Side-chain changes in an antibody Fv against TrbC

Target sequence, TrbC from Gammaproteobacteria (possibly one domain): MMDSMLPPAGNDAGWQEKARAMIQALVFSLVYKCRREGTVMSQRTIQAHLPLRAIAKLYIQSVEQQWHEDAQLPLKNYLGTLSGFDLAKVDSPEEWATTALDQHGFLIQQFTRMLALFNDT

Starting Fv: VH: QVQLRESGPGLVKPSQTLSLTCTVSGDPVSNLVYVWNWIRQRPGRGLEWIGYINGSEITLYNPSLRSRIAISLETAKNQLSLRLSSVSAADTAIYYCARGIYGRSGGNFFTYIEFWGQGTLVTVSS VL: DIQMTQSPSSLSASVGDRVTITCRASHNIENKLNWYQQKPGKAPKLLIYAASNLQSGVPSRFSGSGSRTDFTLTISSLQPEDFAAYYCQQRGSNSYTFGQGTRLEIK

The two are predicted to dock like this:
């Protein structure tokens, strides 16, 4: 299902794997969080958590509240795909590598374009 | 089409804070796919990047100016702002805001500036 | 941080000439190099991004090449509207750095 929403693999198939990791991290962690907190998950919930700051906060929360590994590990894995990202500094946005910021920004851009193709606005 | 227009005081006294706004039409400044830049150009000189703010409100500043810069978004007015503290004559310049976008080539991720405002002159003088 | 050196700083050419402007980075910036054109009294305009990709609406007489530290902007046949300043710009590490510019003038 997720693969049908991404462009076909090409010369640069590596970014599609990273985009898949981002989507998996958001879906698994937010489904878990919403069930835990008694809230309703929606597309708006996913969009609100696209900022890297929001993903970082989810990861921090998952560690502090000892979330099940099925919700925590996808967050850790996605952050591990970010070039130059130091997980030990996940709570320090001012120290995040610019290569990680550019990678994440590009992935958001692709995800946003994909959503626009499937939604009338 | 996106349009950007800088506005500010025109004249600022030394040691004061320079404050500029950039009004954006055509796109929300909160759109996560964009990076919003400030660039300046001293009279008769080349371009100097000041800094940017991205859709996650993370800022990156030119190291030579970092201690004096604050860039922020004002989403209600669809604006971005620049504050540059403790100005001197060296800060006299045309100031541009500019929209950047994320790109990829090979295994590399980067940003580039695709649209520029018209610029506004700020003179620092007694 | 990363220094960008453009060459030449100025040059004179005639309509129809082939012109080459170079940009050299002090460190490997891969292909994270953009080219901008600025006409007098106007804001800069993007010509080329990621060393070699032509921006939409830019005439095909403009091309870019290079990687790592050495980059070239080529204008294959100058037109009257091409007389302007040209700037390279890098995004290789944690800031943007512009070259000092190349002023292209009518001979």
């Amino acid at each position: 299902m997720m693969d049908s929403m991404l462009p076909p693999a090409g010369n640069d198939a590596g970014w599609q794997e990273k985009a898949r990791a981002m989507i998996q991290a958001l879906v698994f962690s937010l489904v878990y969080k919403c069930r835990r907190e008694g809230t309703v998950m929606s597309q708006r919930t996913i969009q609100a958590h696209l900022p890297l700051r929001a993903i970082a906060k989810l990861y921090i929360q998952s560690v502090e509240q000892q979330w099940h590994e099925d919700a925590q590990l996808p967050l850790k894995n996605y952050l591990g795909t970010l070039s130059g990202f130091d997980l030990a500094k996940v709570d320090s946005p001012e120290e995040w590598a610019t290569t990680a910021l550019d990678q994440h920004g590009f992935l958001i851009q692709q995800f946003t374009r994909m959503l626009a193709l499937f939604n009338d606005t | 089409q996106v349009q950007l227009r800088e506005s500010g005081p025109g004249l600022v006294k030394p040691s004061q804070t320079l404050s500029l706004t950039c009004t954006v039409s055509g796109d929300p400044v909160s759109n996560l796919v964009y990076v919003w830049n400030w660039i300046r150009q001293r009279p008769g000189r080349g371009l100097e990047w000041i800094g940017y703010i991205n859709g996650s409100e993370i800022t990156l500043y030119n190291p030579s100016l970092r201690s004096r810069i604050a860039i922020s978004l004002e989403t209600a007015k669809n604006q971005l702002s620049l504050r540059l503290s403790s100005v001197s004559a060296a800060d006299t310049a045309i100031y541009y805001c500019a929209r950047g976008i994320y790109g990829r080539s090979g295994g590399n991720f980067f940003t580039y500036i695709e649209f520029w405002g018209q610029g506004t002159l700020v003179t620092v003088s007694s | 941080d990363i220094q960008m050196t453009q060459s030449p700083s100025s040059l004179s050419a005639s309509v129809g000439d082939r012109v080459t402007i170079t940009c050299r980075a002090s460190h490997n910036i891969e292909n994270k190099l953009n080219w901008y054109q600025q006409k007098p009294g106007k804001a800069p305009k993007l010509l080329i991004y990621a060393a070699s990709n032509l921006q939409s609406g830019v005439p095909s007489r403009f091309s870019g090449s290079g990687s790592r530290t050495d980059f070239t902007l080529t204008i294959s046949s100058l037109q009257p509207e091409d007389f302007a300043a040209y700037y390279c710009q890098q995004r290789g590490s944690n800031s943007y750095t512009f070259g000092q510019g190349t002023r292209l003038e009518i001979k």

The site was largely helical. CDR-H3 lay against Trp15 and the stretch from Asp102 to Gln109, CDR-H2 against Pro51, Arg53, Trp96 and Leu101, and CDR-H1 against Pro51 and Ile108. CDR-L3 reached Thr98 and Asp102.

Antibody residues carry H: or L: for the heavy or light chain and are numbered sequentially along each; unprefixed residues are the target's. Each variant was compared with the parent sequence, meaning the best design up to that point. All structures and outcomes here were computed, and no affinity was measured.

Variant 1. H:Leu60Lys changed a CDR-H2 leucine that rested on Thr98. Predicted affinity improved, and this became the parent sequence. The lysine hydrogen-bonded to the backbone of Glu94 and Trp96 and lay against Leu101. Its amine probably satisfied backbone carbonyls that leucine could not, outweighing small packing losses at H:Val33 and H:Ser56.

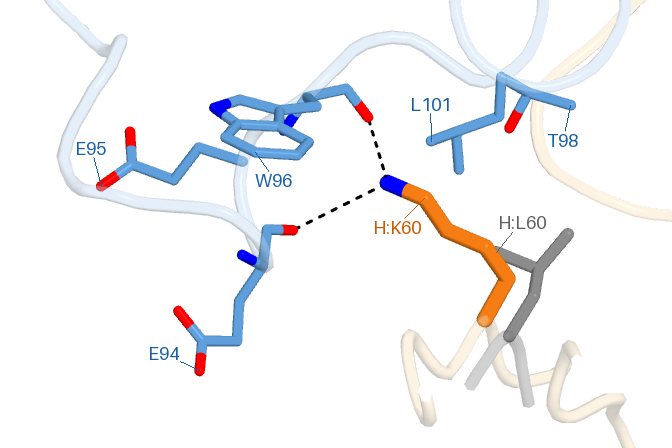
H:Leu60Lys beside Glu94, Trp96, Thr98 and Leu101, with the old side chain gray, the new one orange and the target's residues blue. In every panel, a dashed line is a polar contact in that particular model; a bond that most other predictions lack is treated as absent in the text.

Variant 2. H:Gly103Ala and H:Phe110Leu changed CDR-H3 residues that only grazed Phe106 and Asp102, respectively. The variant looked like a better binder than its parent in the predictions, and both changes were kept. The new residues were just as peripheral, so contacts did not explain the gain. Alanine may have stiffened the loop, but neither change was tested alone.

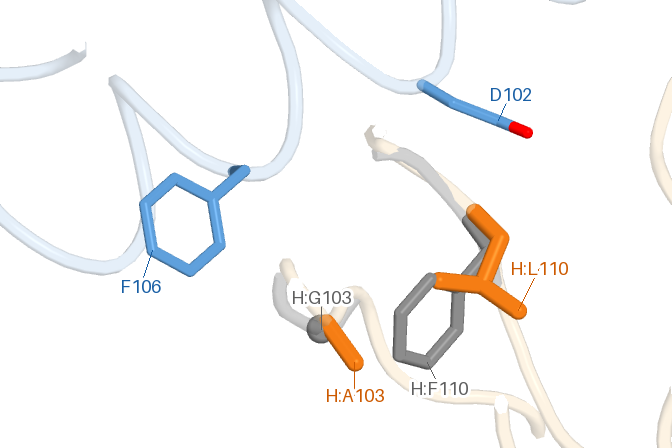
H:Gly103Ala and H:Phe110Leu with Asp102 and Phe106.

Variant 3. L:Arg91Lys changed a CDR-L3 arginine that packed against Thr98 and formed a salt bridge with Asp102. For predicted binding, the change was detrimental and was dropped. Lysine kept both interactions, while nearby hydrogen bonds rearranged: L:Asn94 lost one to Thr98, L:Gly92 and L:Ser93 gained bonds to it, and H:Tyr52 gained one to Asp102. The contacts gave no clear cause, though positive charge alone evidently did not reproduce arginine's fit.

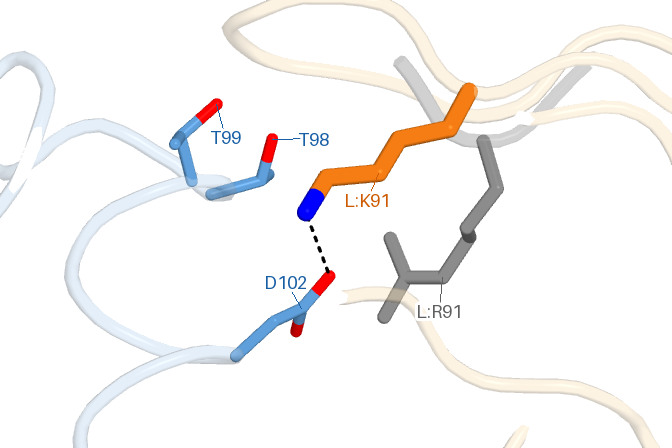
L:Arg91Lys with Thr98, Thr99 and Asp102.

Variant 4. H:Phe109Trp and L:Arg91Pro replaced the CDR-H3 ring lying against Lys18, Asp102, Gln103 and Phe106, and the arginine paired with Asp102. Predicted affinity was essentially unaltered, and the parent stood. Tryptophan kept the ring's contacts, reached Trp15 and hydrogen-bonded to Gln103. Proline gave up the salt bridge, and L:Asn94 again lost its bond to the Thr98 backbone. A gain may have offset a loss, or both changes may have mattered little.

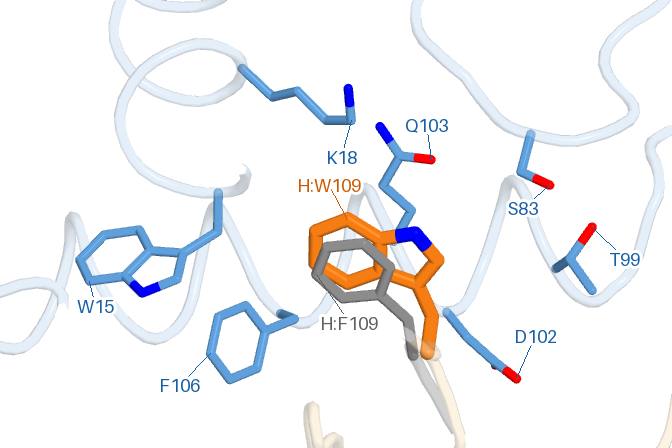
H:Phe109Trp with Trp15, Lys18, Asp102, Gln103 and Phe106.

Variant 5. H:Leu32Arg changed a CDR-H1 leucine that sat against Pro51 and Ile108. The variant was modelled as a worse binder than the parent and was set aside. Arginine kept Pro51 but lost Ile108, despite new contacts elsewhere from H:Val33 to Thr112 and H:Ser56 to Leu52. A long, charged side chain probably suited this nonpolar patch less well than a branched hydrocarbon.

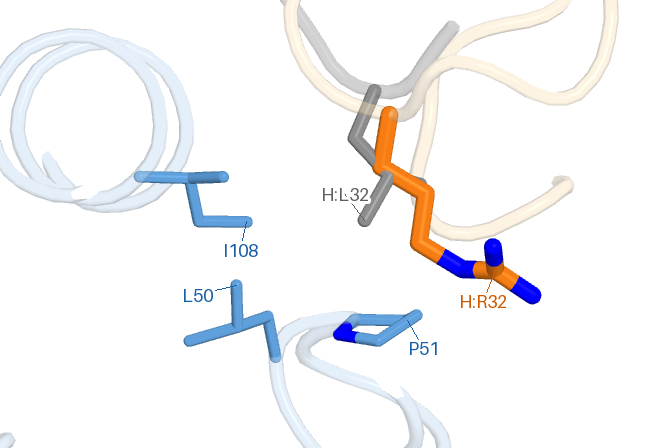
H:Leu32Arg with Leu50, Pro51 and Ile108.

Variant 6. H:Tyr102Glu and H:Phe109His replaced two CDR-H3 aromatics. The tyrosine lay over Asp102, Gly105 and Phe106, its backbone bonded to Gln109; the phenylalanine shared Asp102 and Phe106. As far as predicted binding went, the pair was severely detrimental and was discarded. The variant could not be placed on the target reliably, so its contacts were unknown. Reduced nonpolar surface and a new carboxylate near Asp102 were plausible causes, but could not be separated.

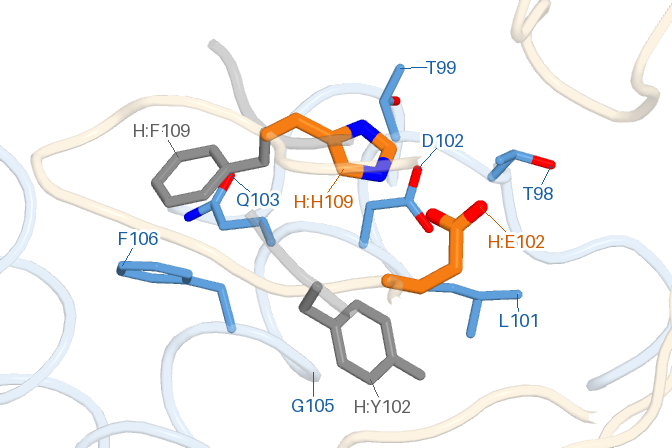
H:Tyr102Glu and H:Phe109His, laid onto the parent's pose, with Asp102, Gln103, Gly105 and Phe106.

Variant 7. H:Tyr102Gln changed only the tyrosine covering Asp102, Gly105 and Phe106. Predicted affinity was badly compromised, and the parent was retained. Glutamine touched the same residues and kept the backbone bond to Gln109, while H:Thr111 gained a bond to Asp102. The difference probably lay in the quality of packing. Glycine leaves a shallow hollow on a helix, which a tyrosine ring may cover more snugly than a flexible amide.

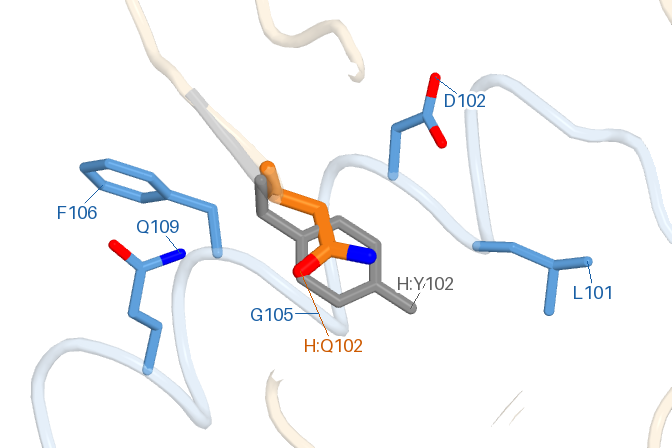
H:Tyr102Gln with Asp102, Gly105, Phe106 and Gln109.

Variant 8. H:Val33Trp and H:Ile58Leu changed a CDR-H1 valine touching Ile108 and Gln109 and a CDR-H2 isoleucine touching Trp96 and Leu101. The modelled variant looked neither a better nor a worse binder, so neither change was carried forward. Tryptophan traded Ile108 for Arg113 and a hydrogen bond to Thr112, leucine added Arg53, and H:Ile101 left Gln109. Packing seemed to have been redistributed without net benefit.

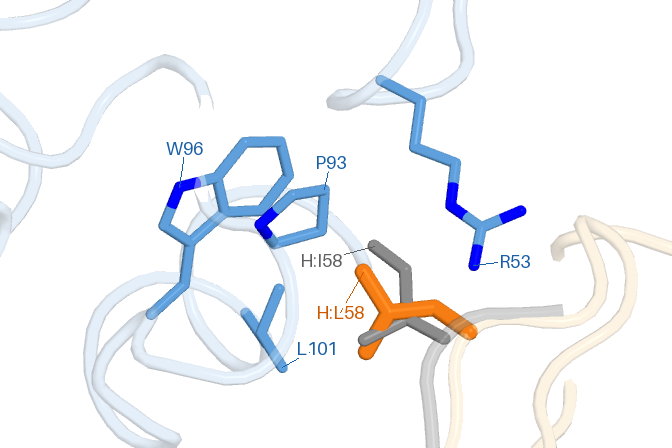
H:Ile58Leu with Arg53, Trp96 and Leu101.

Variant 9. L:Tyr96His changed a CDR-L3 tyrosine with no consistent target contact. The change was neutral for predicted binding and was not kept. Histidine only brushed Thr98, so the position probably lay too far out for this swap to matter.

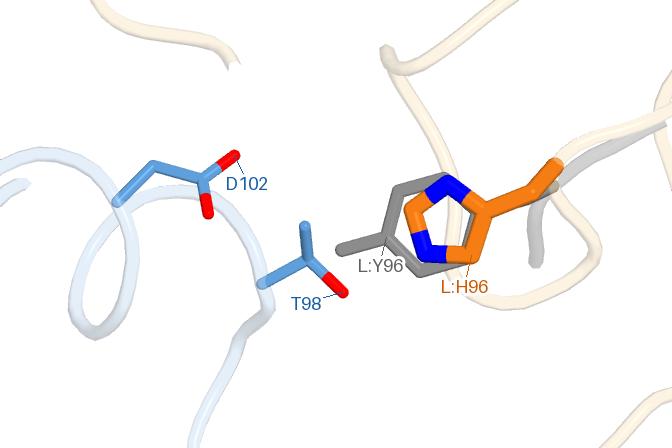
L:Tyr96His with Thr98 and Asp102.

Variant 10. H:Glu57Ala and H:Tyr102Trp changed a CDR-H2 glutamate whose backbone bonded to Arg53, and the tyrosine over Gly105. Predicted affinity fell sharply, and both were dropped. Tryptophan kept the tyrosine's contacts and added a hydrogen bond to Asp102. Alanine, however, was left with little contact to Arg53, and H:Lys60 lost its bond to Glu94. The larger ring may have shifted the Fv, or losing the glutamate may have loosened CDR-H2; the pairing left this open.

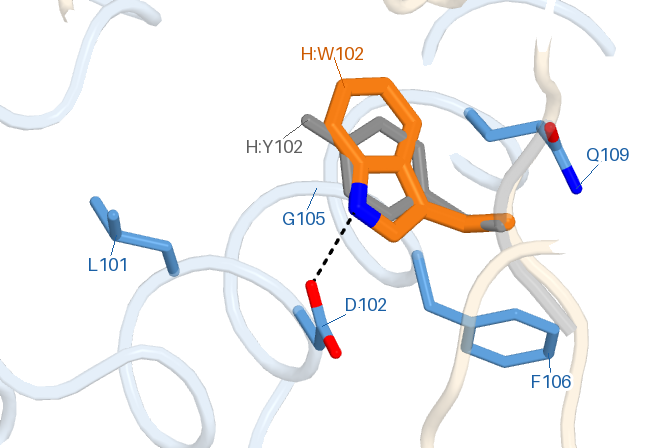
H:Tyr102Trp with Asp102, Gly105, Phe106 and Gln109.

Variant 11. H:Ser56Asp and H:Glu114Asp changed a CDR-H2 serine that touched Pro51 and bonded through its backbone to Arg53, and a CDR-H3 glutamate with no regular target contact. The variant was predicted to bind better and became the parent sequence. H:Asp56 kept the serine's interactions, formed a salt bridge with Arg53 and hydrogen-bonded to the backbone of Leu52 and Arg53. H:Asp114 stayed clear of the target, and H:Ile101 lost Gln109. A carboxylate able to engage both arginine and backbone amides was a plausible source of the gain, although the changes were not separated.

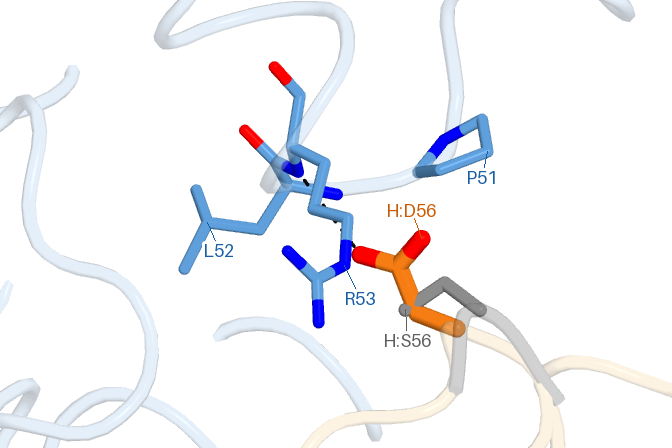
H:Ser56Asp with Pro51, Leu52 and Arg53.

Variant 12. H:Phe109Val changed the ring that, in this parent, touched Trp15, Lys18, Asp102, Gln103 and Phe106. For modelled binding, the change was detrimental and was not adopted. Valine lost Lys18 and Gln103, and H:Lys60 lost its bond to Glu94. Though still nonpolar, valine was probably too short to fill the space between the helices.

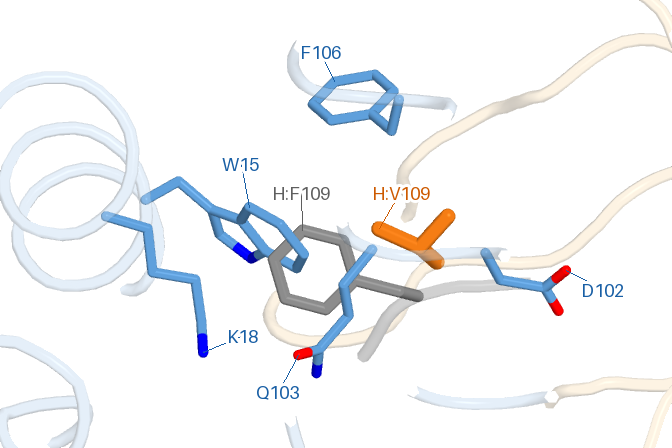
H:Phe109Val with Trp15, Lys18, Asp102, Gln103 and Phe106.

Variant 13. H:Leu32Arg and H:Arg104Lys changed the leucine now touching Leu50, Pro51 and Ile108, and a CDR-H3 arginine that lay against Trp15 and Phe106 and engaged both the carboxylate and backbone of Asp12. Predicted affinity was severely compromised, and the parent stood. H:Arg32 retained only Pro51. H:Lys104 kept the packing and salt bridge but lost the bond to the Asp12 backbone, and H:Glu57 lost its bond to Arg53. The drop exceeded that of H:Leu32Arg alone, suggesting that arginine's flat, multiply bonding head mattered at H:104, though the parents differed.

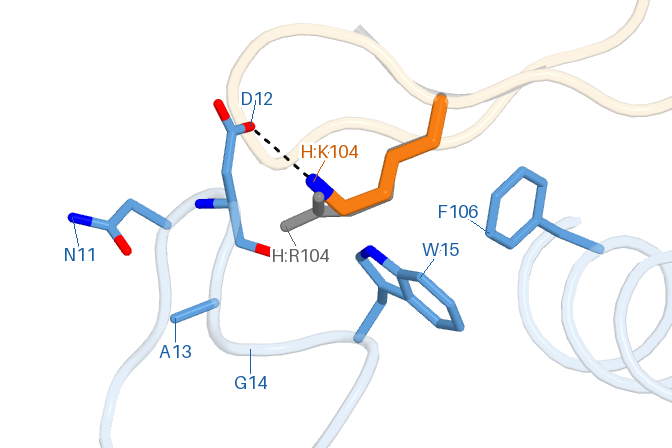
H:Arg104Lys with Asp12, Trp15 and Phe106.

Variant 14. H:Phe109Asn changed the ring spanning Trp15, Lys18, Asp102, Gln103 and Phe106. In the predictions this looked a far worse binder than the parent, and it was discarded. Asparagine lost Lys18 and Phe106. It fared worse than valine, which had kept Phe106, suggesting that the position needed nonpolar character as well as size.

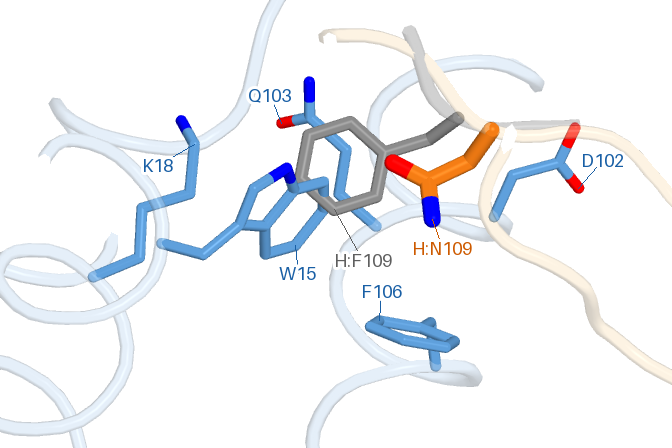
H:Phe109Asn with Trp15, Lys18, Gln103 and Phe106.

Variant 15. H:Asp56Asn changed the aspartate bound to Arg53 and the backbone of Leu52 and Arg53. As far as predicted binding went, this was detrimental, and aspartate stayed. Asparagine still rested on Pro51 and Arg53 but lost the salt bridge and hydrogen bonds, and H:Glu57 also lost its bond to Arg53. Since the two side chains are nearly the same shape, the charge was probably what counted.

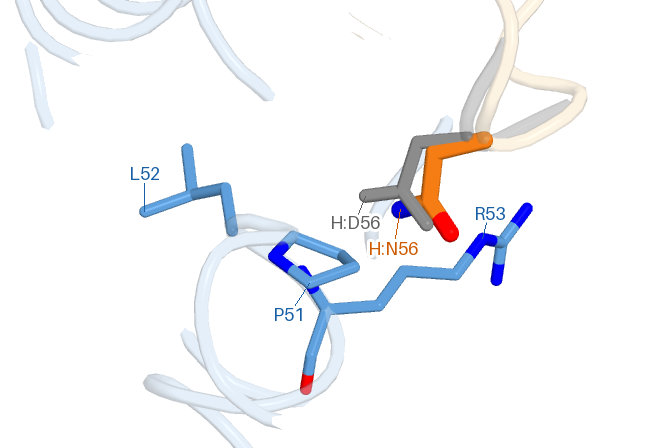
H:Asp56Asn with Pro51, Leu52 and Arg53.

The best design was variant 11, carrying H:Ser56Asp, H:Leu60Lys, H:Gly103Ala, H:Phe110Leu and H:Glu114Asp. It was predicted to bind far better than the starting Fv, with a confidently modelled interface.

Final Fv: VH: QVQLRESGPGLVKPSQTLSLTCTVSGDPVSNLVYVWNWIRQRPGRGLEWIGYINGDEITKYNPSLRSRIAISLETAKNQLSLRLSSVSAADTAIYYCARGIYARSGGNFLTYIDFWGQGTLVTVSS VL: DIQMTQSPSSLSASVGDRVTITCRASHNIENKLNWYQQKPGKAPKLLIYAASNLQSGVPSRFSGSGSRTDFTLTISSLQPEDFAAYYCQQRGSNSYTFGQGTRLEIK

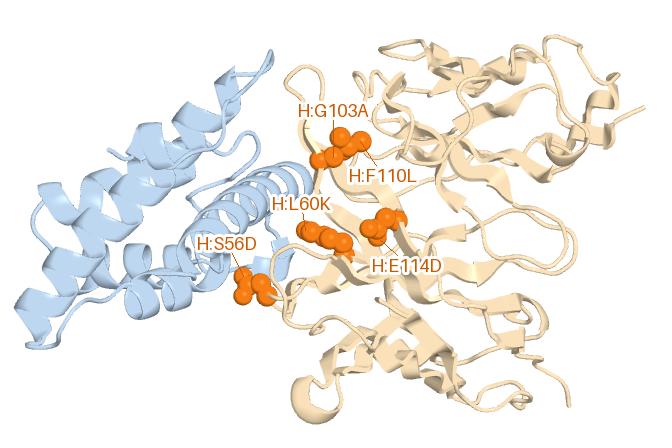
The final complex, with the target pale blue, the Fv pale orange and the side chains that differ from the start as orange spheres.

The predictions favored an aromatic core in CDR-H3: tyrosine at H:102 over Gly105 and Phe106, and a large nonpolar ring at H:109 between Trp15 and Phe106. Around it they favored leucine at H:32 for Pro51 and Ile108, aspartate at H:56 for Arg53, and lysine at H:60 for the backbone of Glu94 and Trp96. Arginine was preferred to lysine at L:91, facing Asp102, and less certainly at H:104, facing Asp12.

They disfavored smaller or polar replacements for the core rings, arginine on the nonpolar patch and a neutral amide at H:56. Tryptophan at H:33, H:102 or H:109, tried only alongside other changes, showed no net benefit. Keeping the same contact partners did not ensure the same predicted binding; the shape and charge of the side chain appeared to matter too.